# An antibody Fv at the surface of a PPC domain

The starting design is an antibody Fv that meets its target mainly through the heavy-chain CDR loops and light-chain CDR-L1. The target is a PPC domain-containing protein from Bilateria, and the sequence shown may be just one domain of it.

Target sequence: MAESALKVFPMRLTPGMELRTSLQDFVREKGLKAPFVMTCCGSVTKITLRFAQKPDGGINDIKTFNEHFEITSLVGTFSSELLEGCECHLHITLGRADGSTLSGHLVGDAIIFTTAEVVLGECTDAVFTREFDEATGFDELVVKPRKD

Starting design: VH: EVQLVESGGGLVQPGGSLRLSCAASGFTFRKYAMNWVRQAPGKGLEWVGEIKPRTKKSTTHYAESVKGRFTISRDDSKNSLYLQMNSLKTEDTAVYYCARVVSDDSDAEYNKLGFDPWGQGTTVTVSS VL: DIVMTQTPLSLSVTPGQPASISCKSSQSLLNKIGKTDLNWVLQKPGQSPQRLIYEVSKRASGVPDRFSGSGSGTDFTLKISRVEAEDVGVYYCMQLLELTTFGQGTKLEIK

Predicted complex (target, then binder):
């Protein structure tokens, strides 16, 4: 794969904003084609996570927590293909008041408590798509060069 | 612009067959669940069936009133949705709409945001 | 199947006055990620249906703020704060949680 230049977009999310959709709205508004989360730290009062598949192959747990968390890591990418918003694939790691951690696939609401300090990066020479992968049976990230 | 355009409606006798098409444009068709909804003259909206994306194995579901007689299929390479109607009855007379399920996540089983857009509809008349 | 029941089935309103439409579901519409799958659809005379409200209270793009949705559990309400002539049509509540079902529709007319 060819290398890409990087453009960065720093921002702050404020109390009551929803983390996932706020980032999707920004990506859509700016027309970003290959965005990813460079950094995100802050706090939430509510989080909904989908956890890892159990060893027995059972259905992944989805749980909503109404408590305060520190956001210690948010990682993932956005695809430019969906018209109503960008498709996102985000994983988050959180700290609880007792110091324990939770991690999972970010789904549903993530409500900002005081702040989220975010830097989005964009690979300005690439386009991120998600295309059906025969080997996995899912839509997977495909990195394409920009044509211009 | 996001568009759905139905075609293939017409007059058919009871017991006959008809195939409706829905052409999609302006969005990545293969990623969305699609639905057929019908409206008999002077009546309300009635759900006919759905077809899910390939990531959900293109699974279909049907209203009891059409199960076994109607088949929904899709051709993602042609951005097209189909409704094959067999053993038609006079009560199948309706305007047939296709509709896209709105989602902000490709794993969208959980986060459905209604139907948008709807097509303009195509009229099916089943009469002797 | 989830049954959706609307009241009233017909409503005649003087322009500028409020309107209220009720929808009751036979079971909770809460999904696995904590969102309630209740939608409102408007069909204007001679037109295709159009998305009006999703997730109980969120307005679709281009929908005026005189439209508001509310409710929880199994009881939901669509309100129009000041009815205008362009609001005439049939309003349906709709759920997508388990298959898809519509309410019977409420016809809104101007006196």
């Amino acid at each position: 794969m060819a290398e890409s230049a990087l453009k960065v977009f720093p921002m702050r999310l404020t109390p009551g904003m929803e983390l996932r959709t706020s980032l999707q709205d920004f990506v859509r508004e700016k027309g970003l084609k290959a965005p990813f989360v460079m950094t995100c730290c802050g706090s939430v009062t509510k989080i909904t996570l989908r956890f890892a598949q159990k060893p027995d192959g059972g259905i992944n747990d989805i749980k909503t927590f109404n408590e305060h968390f520190e956001i210690t890591s948010l990682v993932g990418t956005f695809s430019s293909e969906l018209l109503e918003g960008c498709e996102c694939h985000l994983h988050i790691t959180l700290g609880r008041a007792d110091g324990s951690t939770l991690s999972g696939h970010l789904v549903g609401d993530a409500i900002i408590f005081t702040t989220a300090e975010v830097v989005l990066g964009e690979c300005t020479d690439a386009v991120f798509t998600r295309e059906f992968d025969e080997a996995t049976g899912f839509d997977e990230l495909v990195v394409k060069p920009r044509k211009d | 612009e996001v568009q759905l355009v139905e075609s293939g409606g017409g007059l058919v006798q009871p017991g006959g067959s008809l195939r409706l098409s829905c052409a999609a444009s302006g969005f990545t068709f293969r990623k969305y669940a699609m639905n057929w909804v019908r409206q008999a003259p002077g009546k309300g909206l009635e759900w006919v069936g759905e077809i899910k994306p390939r990531t959900k194995k293109s699974t279909t579901h049907y209203a009891e009133s059409v199960k076994g007689r109607f088949t929904i299929s899709r051709d993602d390479s042609k951005n097209s949705l189909y409704l094959q109607m067999n053993s038609l009855k006079t009560e199948d007379t309706a305007v047939y709409y296709c509709a896209r399920v709105v989602s902000d996540d490709s794993d969208a089983e959980y986060n459905k945001l209604g139907f948008d857009p709807w097509g303009q509809g195509t009229t099916v008349t089943v009469s002797s | 199947d989830i049954v959706m029941t609307q009241t009233p089935l017909s409503l005649s309103v003087t322009p500028g006055q409020p309107a209220s439409i009720s929808c009751k579901s036979s079971q909770s519409l809460l999904n696995k990620i904590g969102k309630t799958d209740l939608n409102w659809v408007l069909q204007k005379p001679g037109q295709s249906p159009q998305r009006l409200i999703y997730e109980v209270s969120k307005r679709a793009s281009g929908v005026p703020d005189r439209f508001s949705g509310s409710g929880s559990g199994t009881d939901f309400t669509l309100k129009i704060s000041r009815v205008e002539a362009e609001d005439v049509g049939v309003y349906y509540c709709m759920q997508l949680l388990e298959l898809t079902t519509f309410g019977q529709g409420t016809k809104l007319e101007i006196k």

Antibody residues are marked heavy or light, and numbering runs sequentially along each chain. CDR-H1 and CDR-H2 lie against the target stretch from R130 to D139. CDR-H3 spreads across target R20, R50, I62, E84 and E87, while CDR-L1 sits by target T48 and the loop from V107 to D109.

Every structure and binding verdict here comes from computation, not measurement. Each mutant is compared with the reference, the best design up to that point, and a swap carries forward only if it improves the prediction.

## CDR-H2, CDR-L1 and CDR-H1

Problem: What is the predicted consequence of heavy T55→Y for target engagement?

Solution: Probably weaker engagement. This CDR-H2 threonine rests against target F132, F138 and D139, whereas the tyrosine mutant cannot be placed reliably on the target. Aromatic neighbours might seem to welcome another ring, but the space may be too tight for one. Threonine stays.

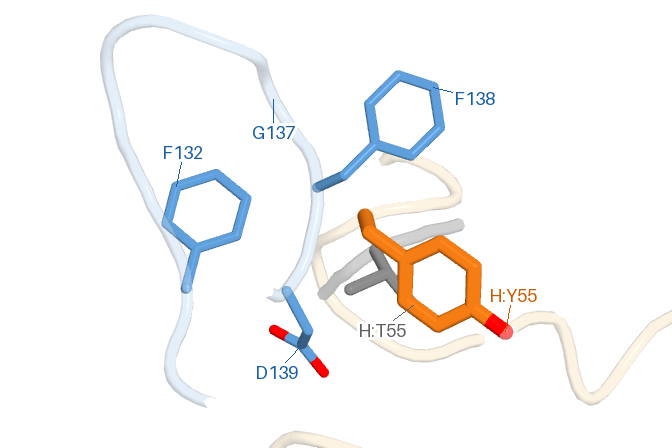
Heavy T55→Y beside target F132, F138 and D139, with the old side chain in gray, the new one in orange and target residues in blue. Dashes in these pictures mark polar contacts in a single prediction; the text counts only contacts that most of the models share.

Problem: If light I33→V were the only difference from the reference, would binding remain the same?

Solution: Yes, it is predicted to stay about the same. The CDR-L1 isoleucine lies against target T48, V107 and G108. The shorter valine keeps only T48, adding a backbone hydrogen bond to it, and elsewhere light R51 loses its salt bridge to target E84. The gain may offset the losses, and isoleucine remains.

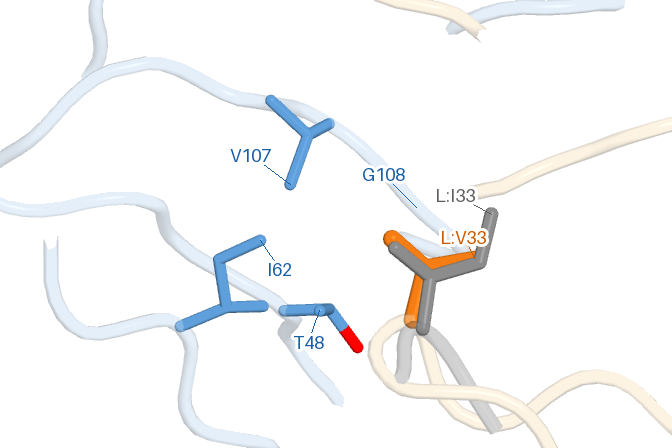
Light I33→V with target T48, I62, V107 and G108.

Problem: Is heavy F27→E a help, a hindrance, or neither for binding the target?

Solution: Neither, by prediction. Neither side chain at this CDR-H1 position holds a steady contact with the target, so the new charge presumably has nothing to act on. Heavy D104 gains contact with target Q24, but the swap is not kept.

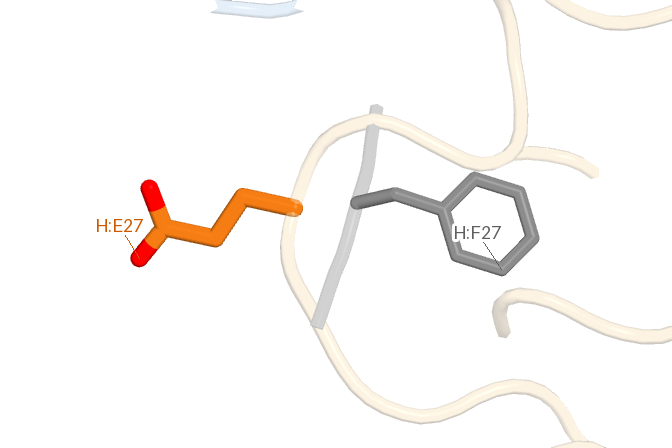
Heavy F27→E, with the old binder laid onto the new pose and no target residue close enough to draw.

Problem: What should heavy A33→G do to target engagement?

Solution: Probably little or nothing. This CDR-H1 position has no stable target partner with or without its methyl group. Light K35 comes near the similarly charged target R20 at no evident cost, and the reference stands.

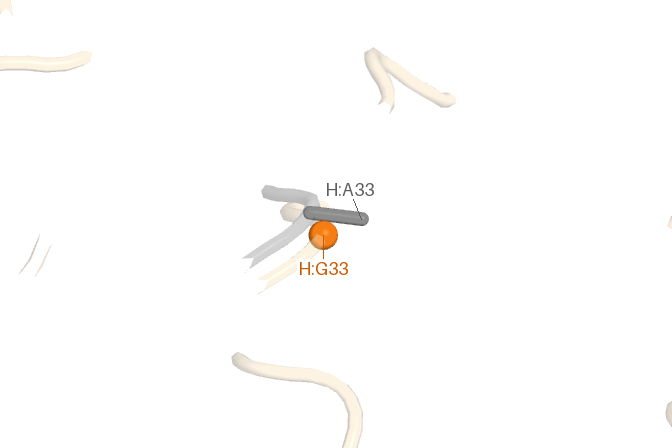
Heavy A33→G, with no target residue near enough to show.

Problem: With heavy R30→K as the only change, would binding hold steady?

Solution: No, predicted binding falls sharply. The CDR-H1 arginine hydrogen-bonds to the backbone of target R130 and forms a salt bridge with target D139. With lysine, no trustworthy bound arrangement emerges. Since the positive charge is conserved, the site probably depends on arginine's reach and its flat guanidinium group, which can donate hydrogen bonds in several directions. Arginine stays.

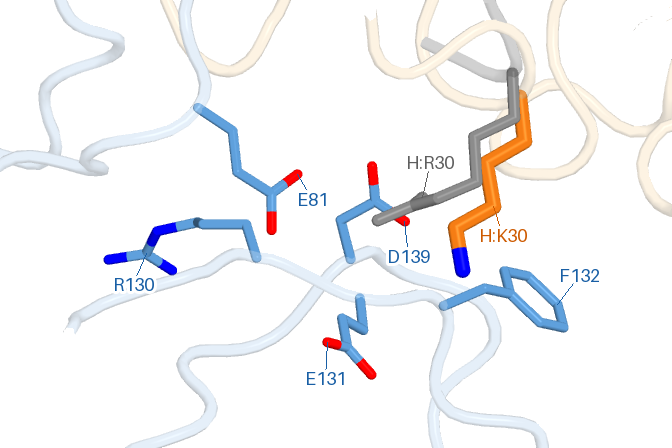
Heavy R30→K among target E81, R130, E131, F132 and D139.

Problem: What is the verdict on heavy K31→G: help, hindrance, or neither?

Solution: A large predicted hindrance. This CDR-H1 lysine forms salt bridges with target E81, E87 and D139 and a hydrogen bond to the backbone of target R130. Glycine offers no side chain, and the mutant's placement becomes uncertain. The lysine appears to anchor the loop in an acidic cluster, and it is retained.

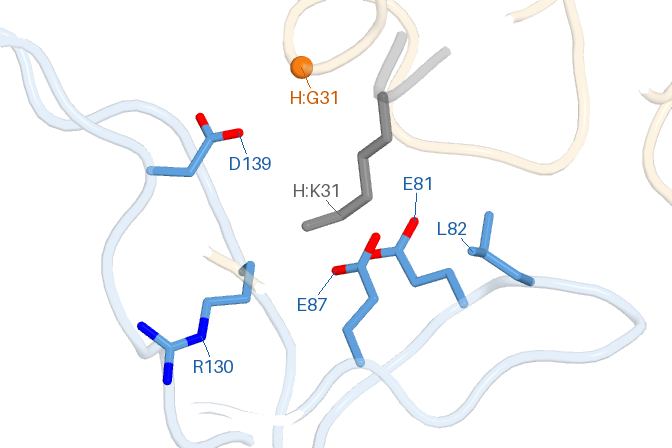
Heavy K31→G with target E81, E87, R130 and D139.

Problem: How is heavy K31→D expected to affect engagement?

Solution: Engagement is probably far weaker. Aspartate puts a negative charge where lysine pairs with target E81, E87 and D139, and again the complex cannot be modelled with confidence. Repulsion may contribute, but the glycine result suggests that losing the lysine is damaging enough. The swap is dropped.

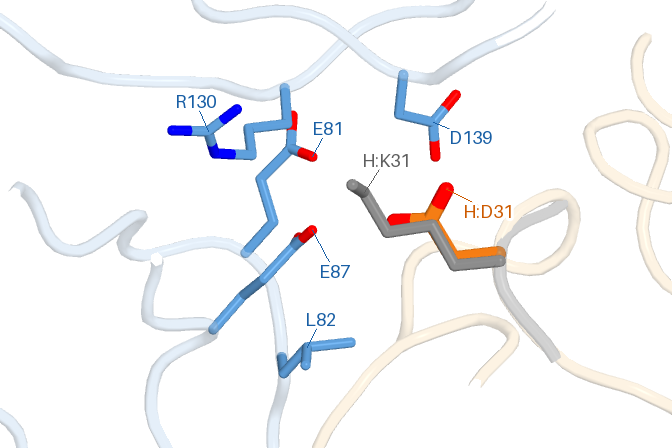
Heavy K31→D, with the mutant laid onto the earlier design's pose beside target E81, E87, R130 and D139.

## Along CDR-H3

Problem: If only heavy D104→S separated a mutant from the reference, would binding be the same?

Solution: Yes, roughly the same as modelled. Aspartate forms a salt bridge with R20 and a backbone hydrogen bond to Q24, both in a helical part of the target. Serine keeps just the hydrogen bond. Elsewhere, heavy D116 is no longer close to the like charge of target E84, and light I33 loses contact with target G108. The salt bridge seems dispensable, but removing it gains nothing, so aspartate stays.

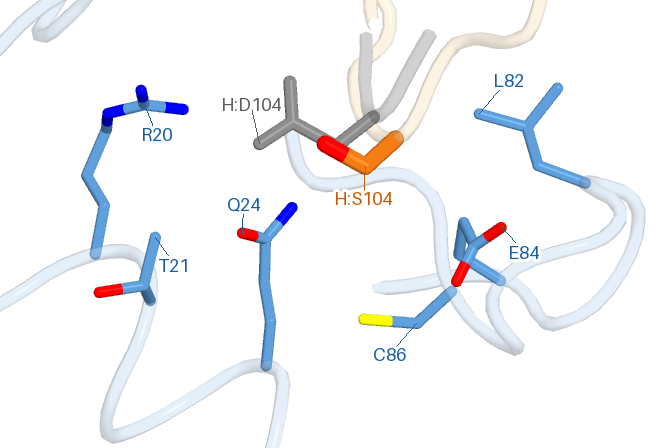
Heavy D104→S near target R20, T21, Q24 and E84.

Problem: Does heavy V102→T help binding, hinder it, or do neither?

Solution: Neither, in the prediction. Valine leans against target E84, while threonine, similar in shape but more polar, makes no lasting contact. That touch probably contributes little, and the reference is unchanged.

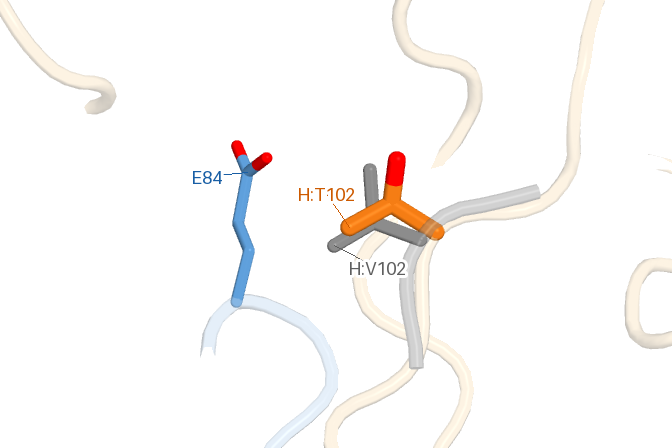
Heavy V102→T beside target E84.

Problem: What change in engagement should follow from heavy N111→S?

Solution: Probably none to speak of. Asparagine only grazes target R20, and the shorter serine has no consistent partner. There seems to be little to lose here, and the swap is set aside.

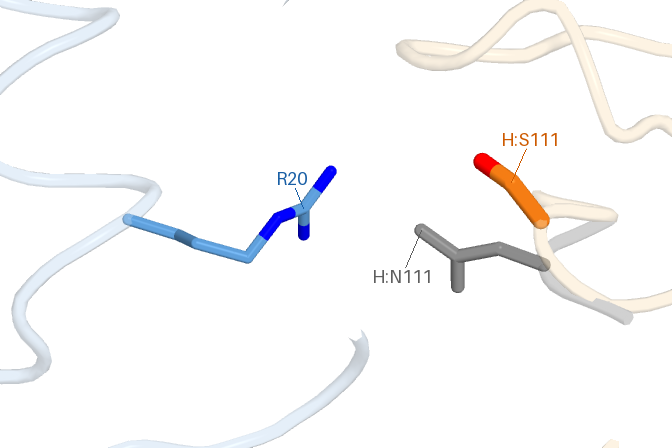
Heavy N111→S near target R20.

Problem: Would binding remain the same with heavy D116→E alone?

Solution: Yes, computed binding is about level. Aspartate sits near target E84, another negative charge, whereas glutamate has no steady target contact. Light R51 also loses its salt bridge to that same E84, so relief of repulsion and loss of attraction may cancel. Aspartate remains.

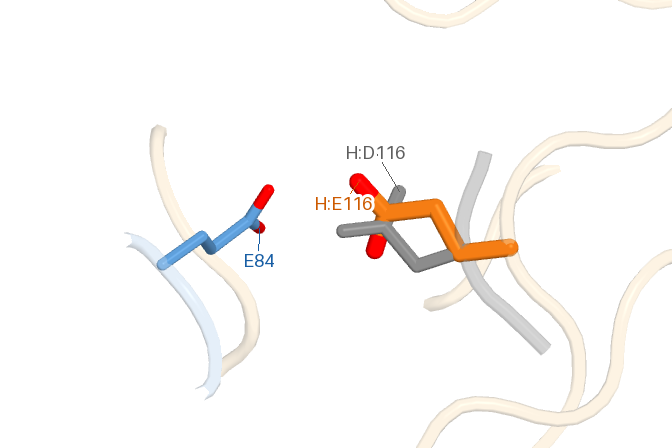
Heavy D116→E with target E84.

Problem: Would you call heavy D105→G a help, a hindrance, or neither?

Solution: A predicted help. Aspartate merely brushes target R20, and glycine merely brushes target E87, so the contacts do not explain the gain. Glycine may allow a more comfortable backbone turn, or the loop may benefit from shedding a negative charge near an acidic surface. This mutant becomes the reference.

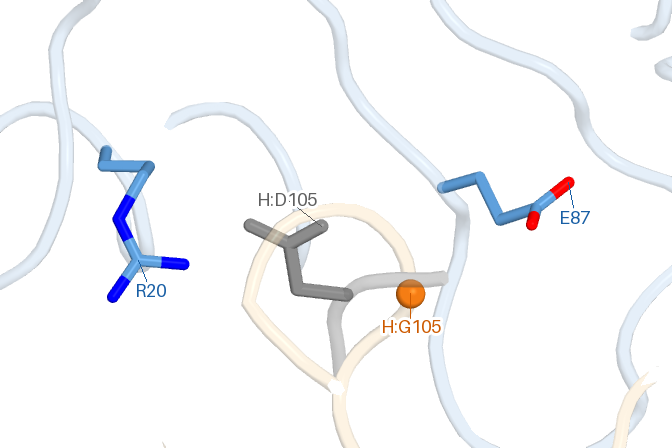
Heavy D105→G with target R20 and E87.

Problem: What is the likely consequence of heavy S103→G for engagement?

Solution: Probably no real change. Neither residue engages the target steadily, and heavy R30 loses a contact with target E131 without apparent penalty. Added flexibility does not seem to pay everywhere in this loop, and serine stays.

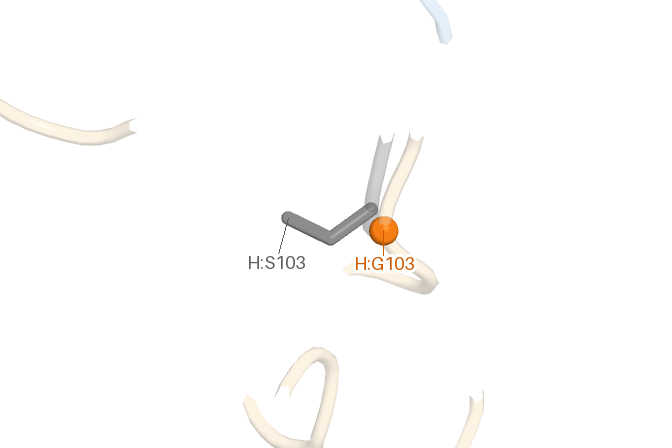
Heavy S103→G, with no target residue within drawing range.

## Around CDR-L1

Problem: If light G34→D were the only difference from the reference, would binding be unchanged?

Solution: No, it is predicted to increase. Glycine has no regular contact with the target, but aspartate reaches the strand residues K46 and T64 of the target and forms a salt bridge with K46. Pairing with that positive charge plausibly explains the gain, which comes even though heavy R30 loses its contact with target E131. The swap joins heavy D105→G in the reference.

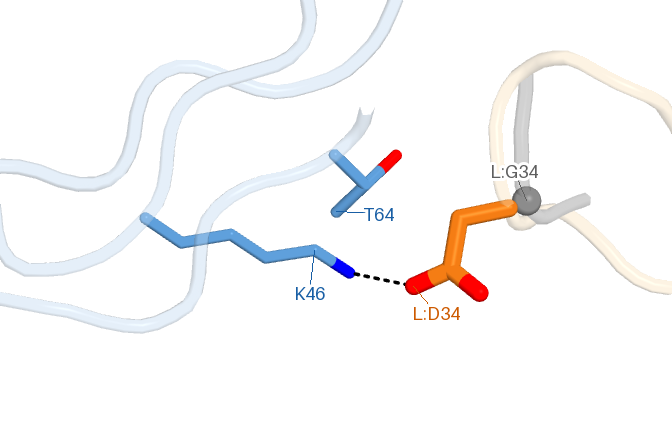
Light G34→D beside target K46 and T64.

Problem: Is light K32→E a help to binding, a hindrance, or neither?

Solution: Neither, as computed. Lysine only skims target I62, while glutamate settles against it. Heavy Y110 gains contact with target V107, but heavy D107 loses its salt bridge to target R50. The exchange looks about even, and lysine is kept.

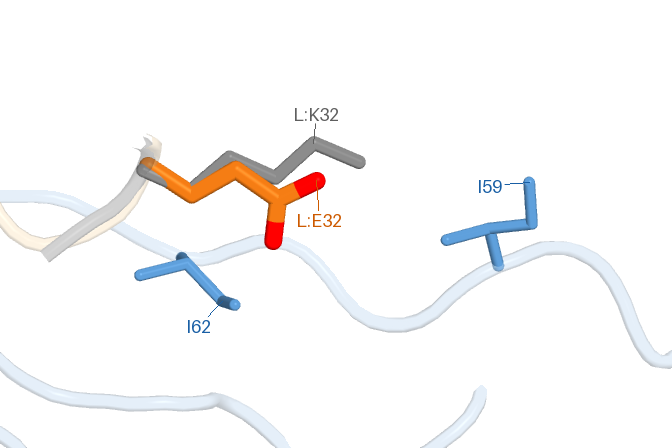
Light K32→E near target I59 and I62.

## The base of CDR-H3

Problem: What does heavy V102→L do to predicted engagement?

Solution: It probably leaves it as it is. Leucine rests on target E84 just as valine does, and its extra carbon finds no new partner. Together with the threonine mutant, this suggests a position tolerant of modest changes in size and polarity. Valine stays.

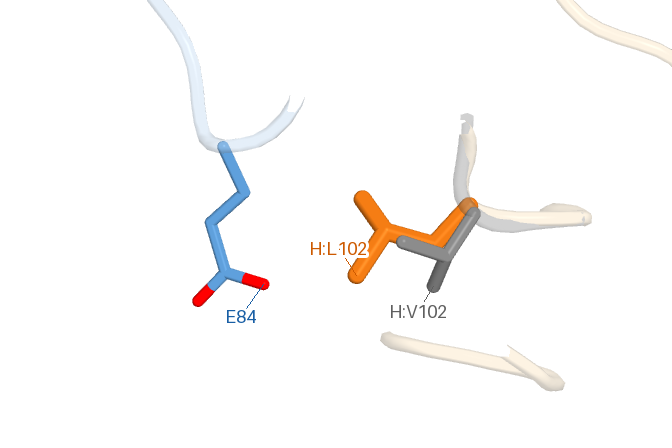
Heavy V102→L next to target E84.

Problem: With heavy R100→I as the sole change, would binding stay the same?

Solution: No, it is expected to increase. Arginine has no stable target partner, whereas isoleucine nestles against L83 in a target loop. Heavy F27 now meets that leucine too, heavy S106 hydrogen-bonds to target R20, and light K35 contacts target G108. Heavy K31 gives up its salt bridge to target E81. A nonpolar side chain probably makes a better seat for the leucine than a long charged one, although the shifts elsewhere may share in the gain. The swap is carried forward.

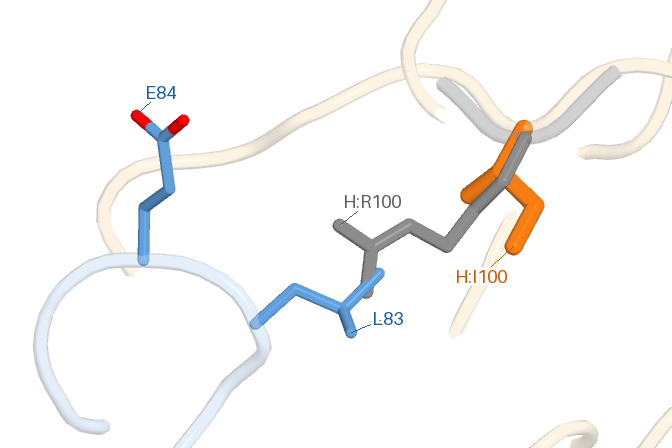
Heavy R100→I with target L83 and E84.

## The whole interface

The best design overall is heavy R100→I + heavy D105→G + light G34→D. Its predicted binding is far better than that of the start, and its interface is modelled with confidence.

Final design: VH: EVQLVESGGGLVQPGGSLRLSCAASGFTFRKYAMNWVRQAPGKGLEWVGEIKPRTKKSTTHYAESVKGRFTISRDDSKNSLYLQMNSLKTEDTAVYYCAIVVSDGSDAEYNKLGFDPWGQGTTVTVSS VL: DIVMTQTPLSLSVTPGQPASISCKSSQSLLNKIDKTDLNWVLQKPGQSPQRLIYEVSKRASGVPDRFSGSGSGTDFTLKISRVEAEDVGVYYCMQLLELTTFGQGTKLEIK

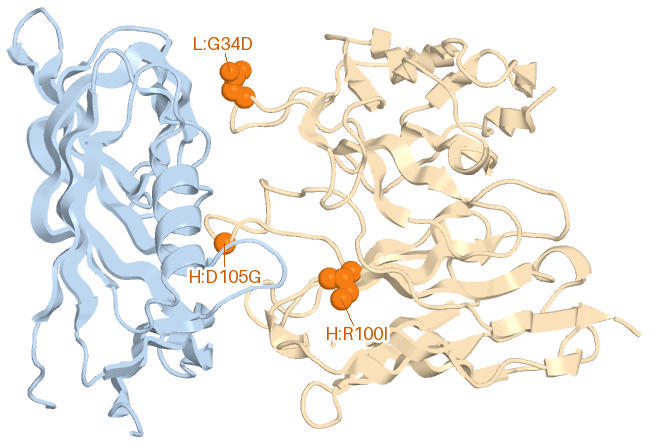
The whole final complex, with the target in pale blue, the binder in pale orange and side chains that differ from the start as orange spheres.

Above all, the predictions favor positive side chains facing the target's acidic patch. Heavy R30 pairs with target D139, heavy K31 pairs with target E87 and D139, and both hydrogen-bond to the backbone of target R130. Nearby, the compact heavy T55 suits the surface formed by target F132 and F138.

They also favor a nonpolar surround for target L83, supplied by heavy I100 together with heavy V2, F27 and Y32, and an acidic side chain at light 34 opposite target K46. At heavy 105, glycine is preferred to aspartate. In the final model its backbone hydrogen-bonds to that of target C88, a close approach that the lack of a side chain may ease.

Modest swaps at light 33 and heavy 102, 104, 111 and 116 barely move predicted binding, even when a salt bridge disappears, so a visible contact is not necessarily an important one. What the predictions advise against is a bulky ring at heavy 55, removing or reversing the charge at heavy 31, and treating lysine as a substitute for arginine at heavy 30.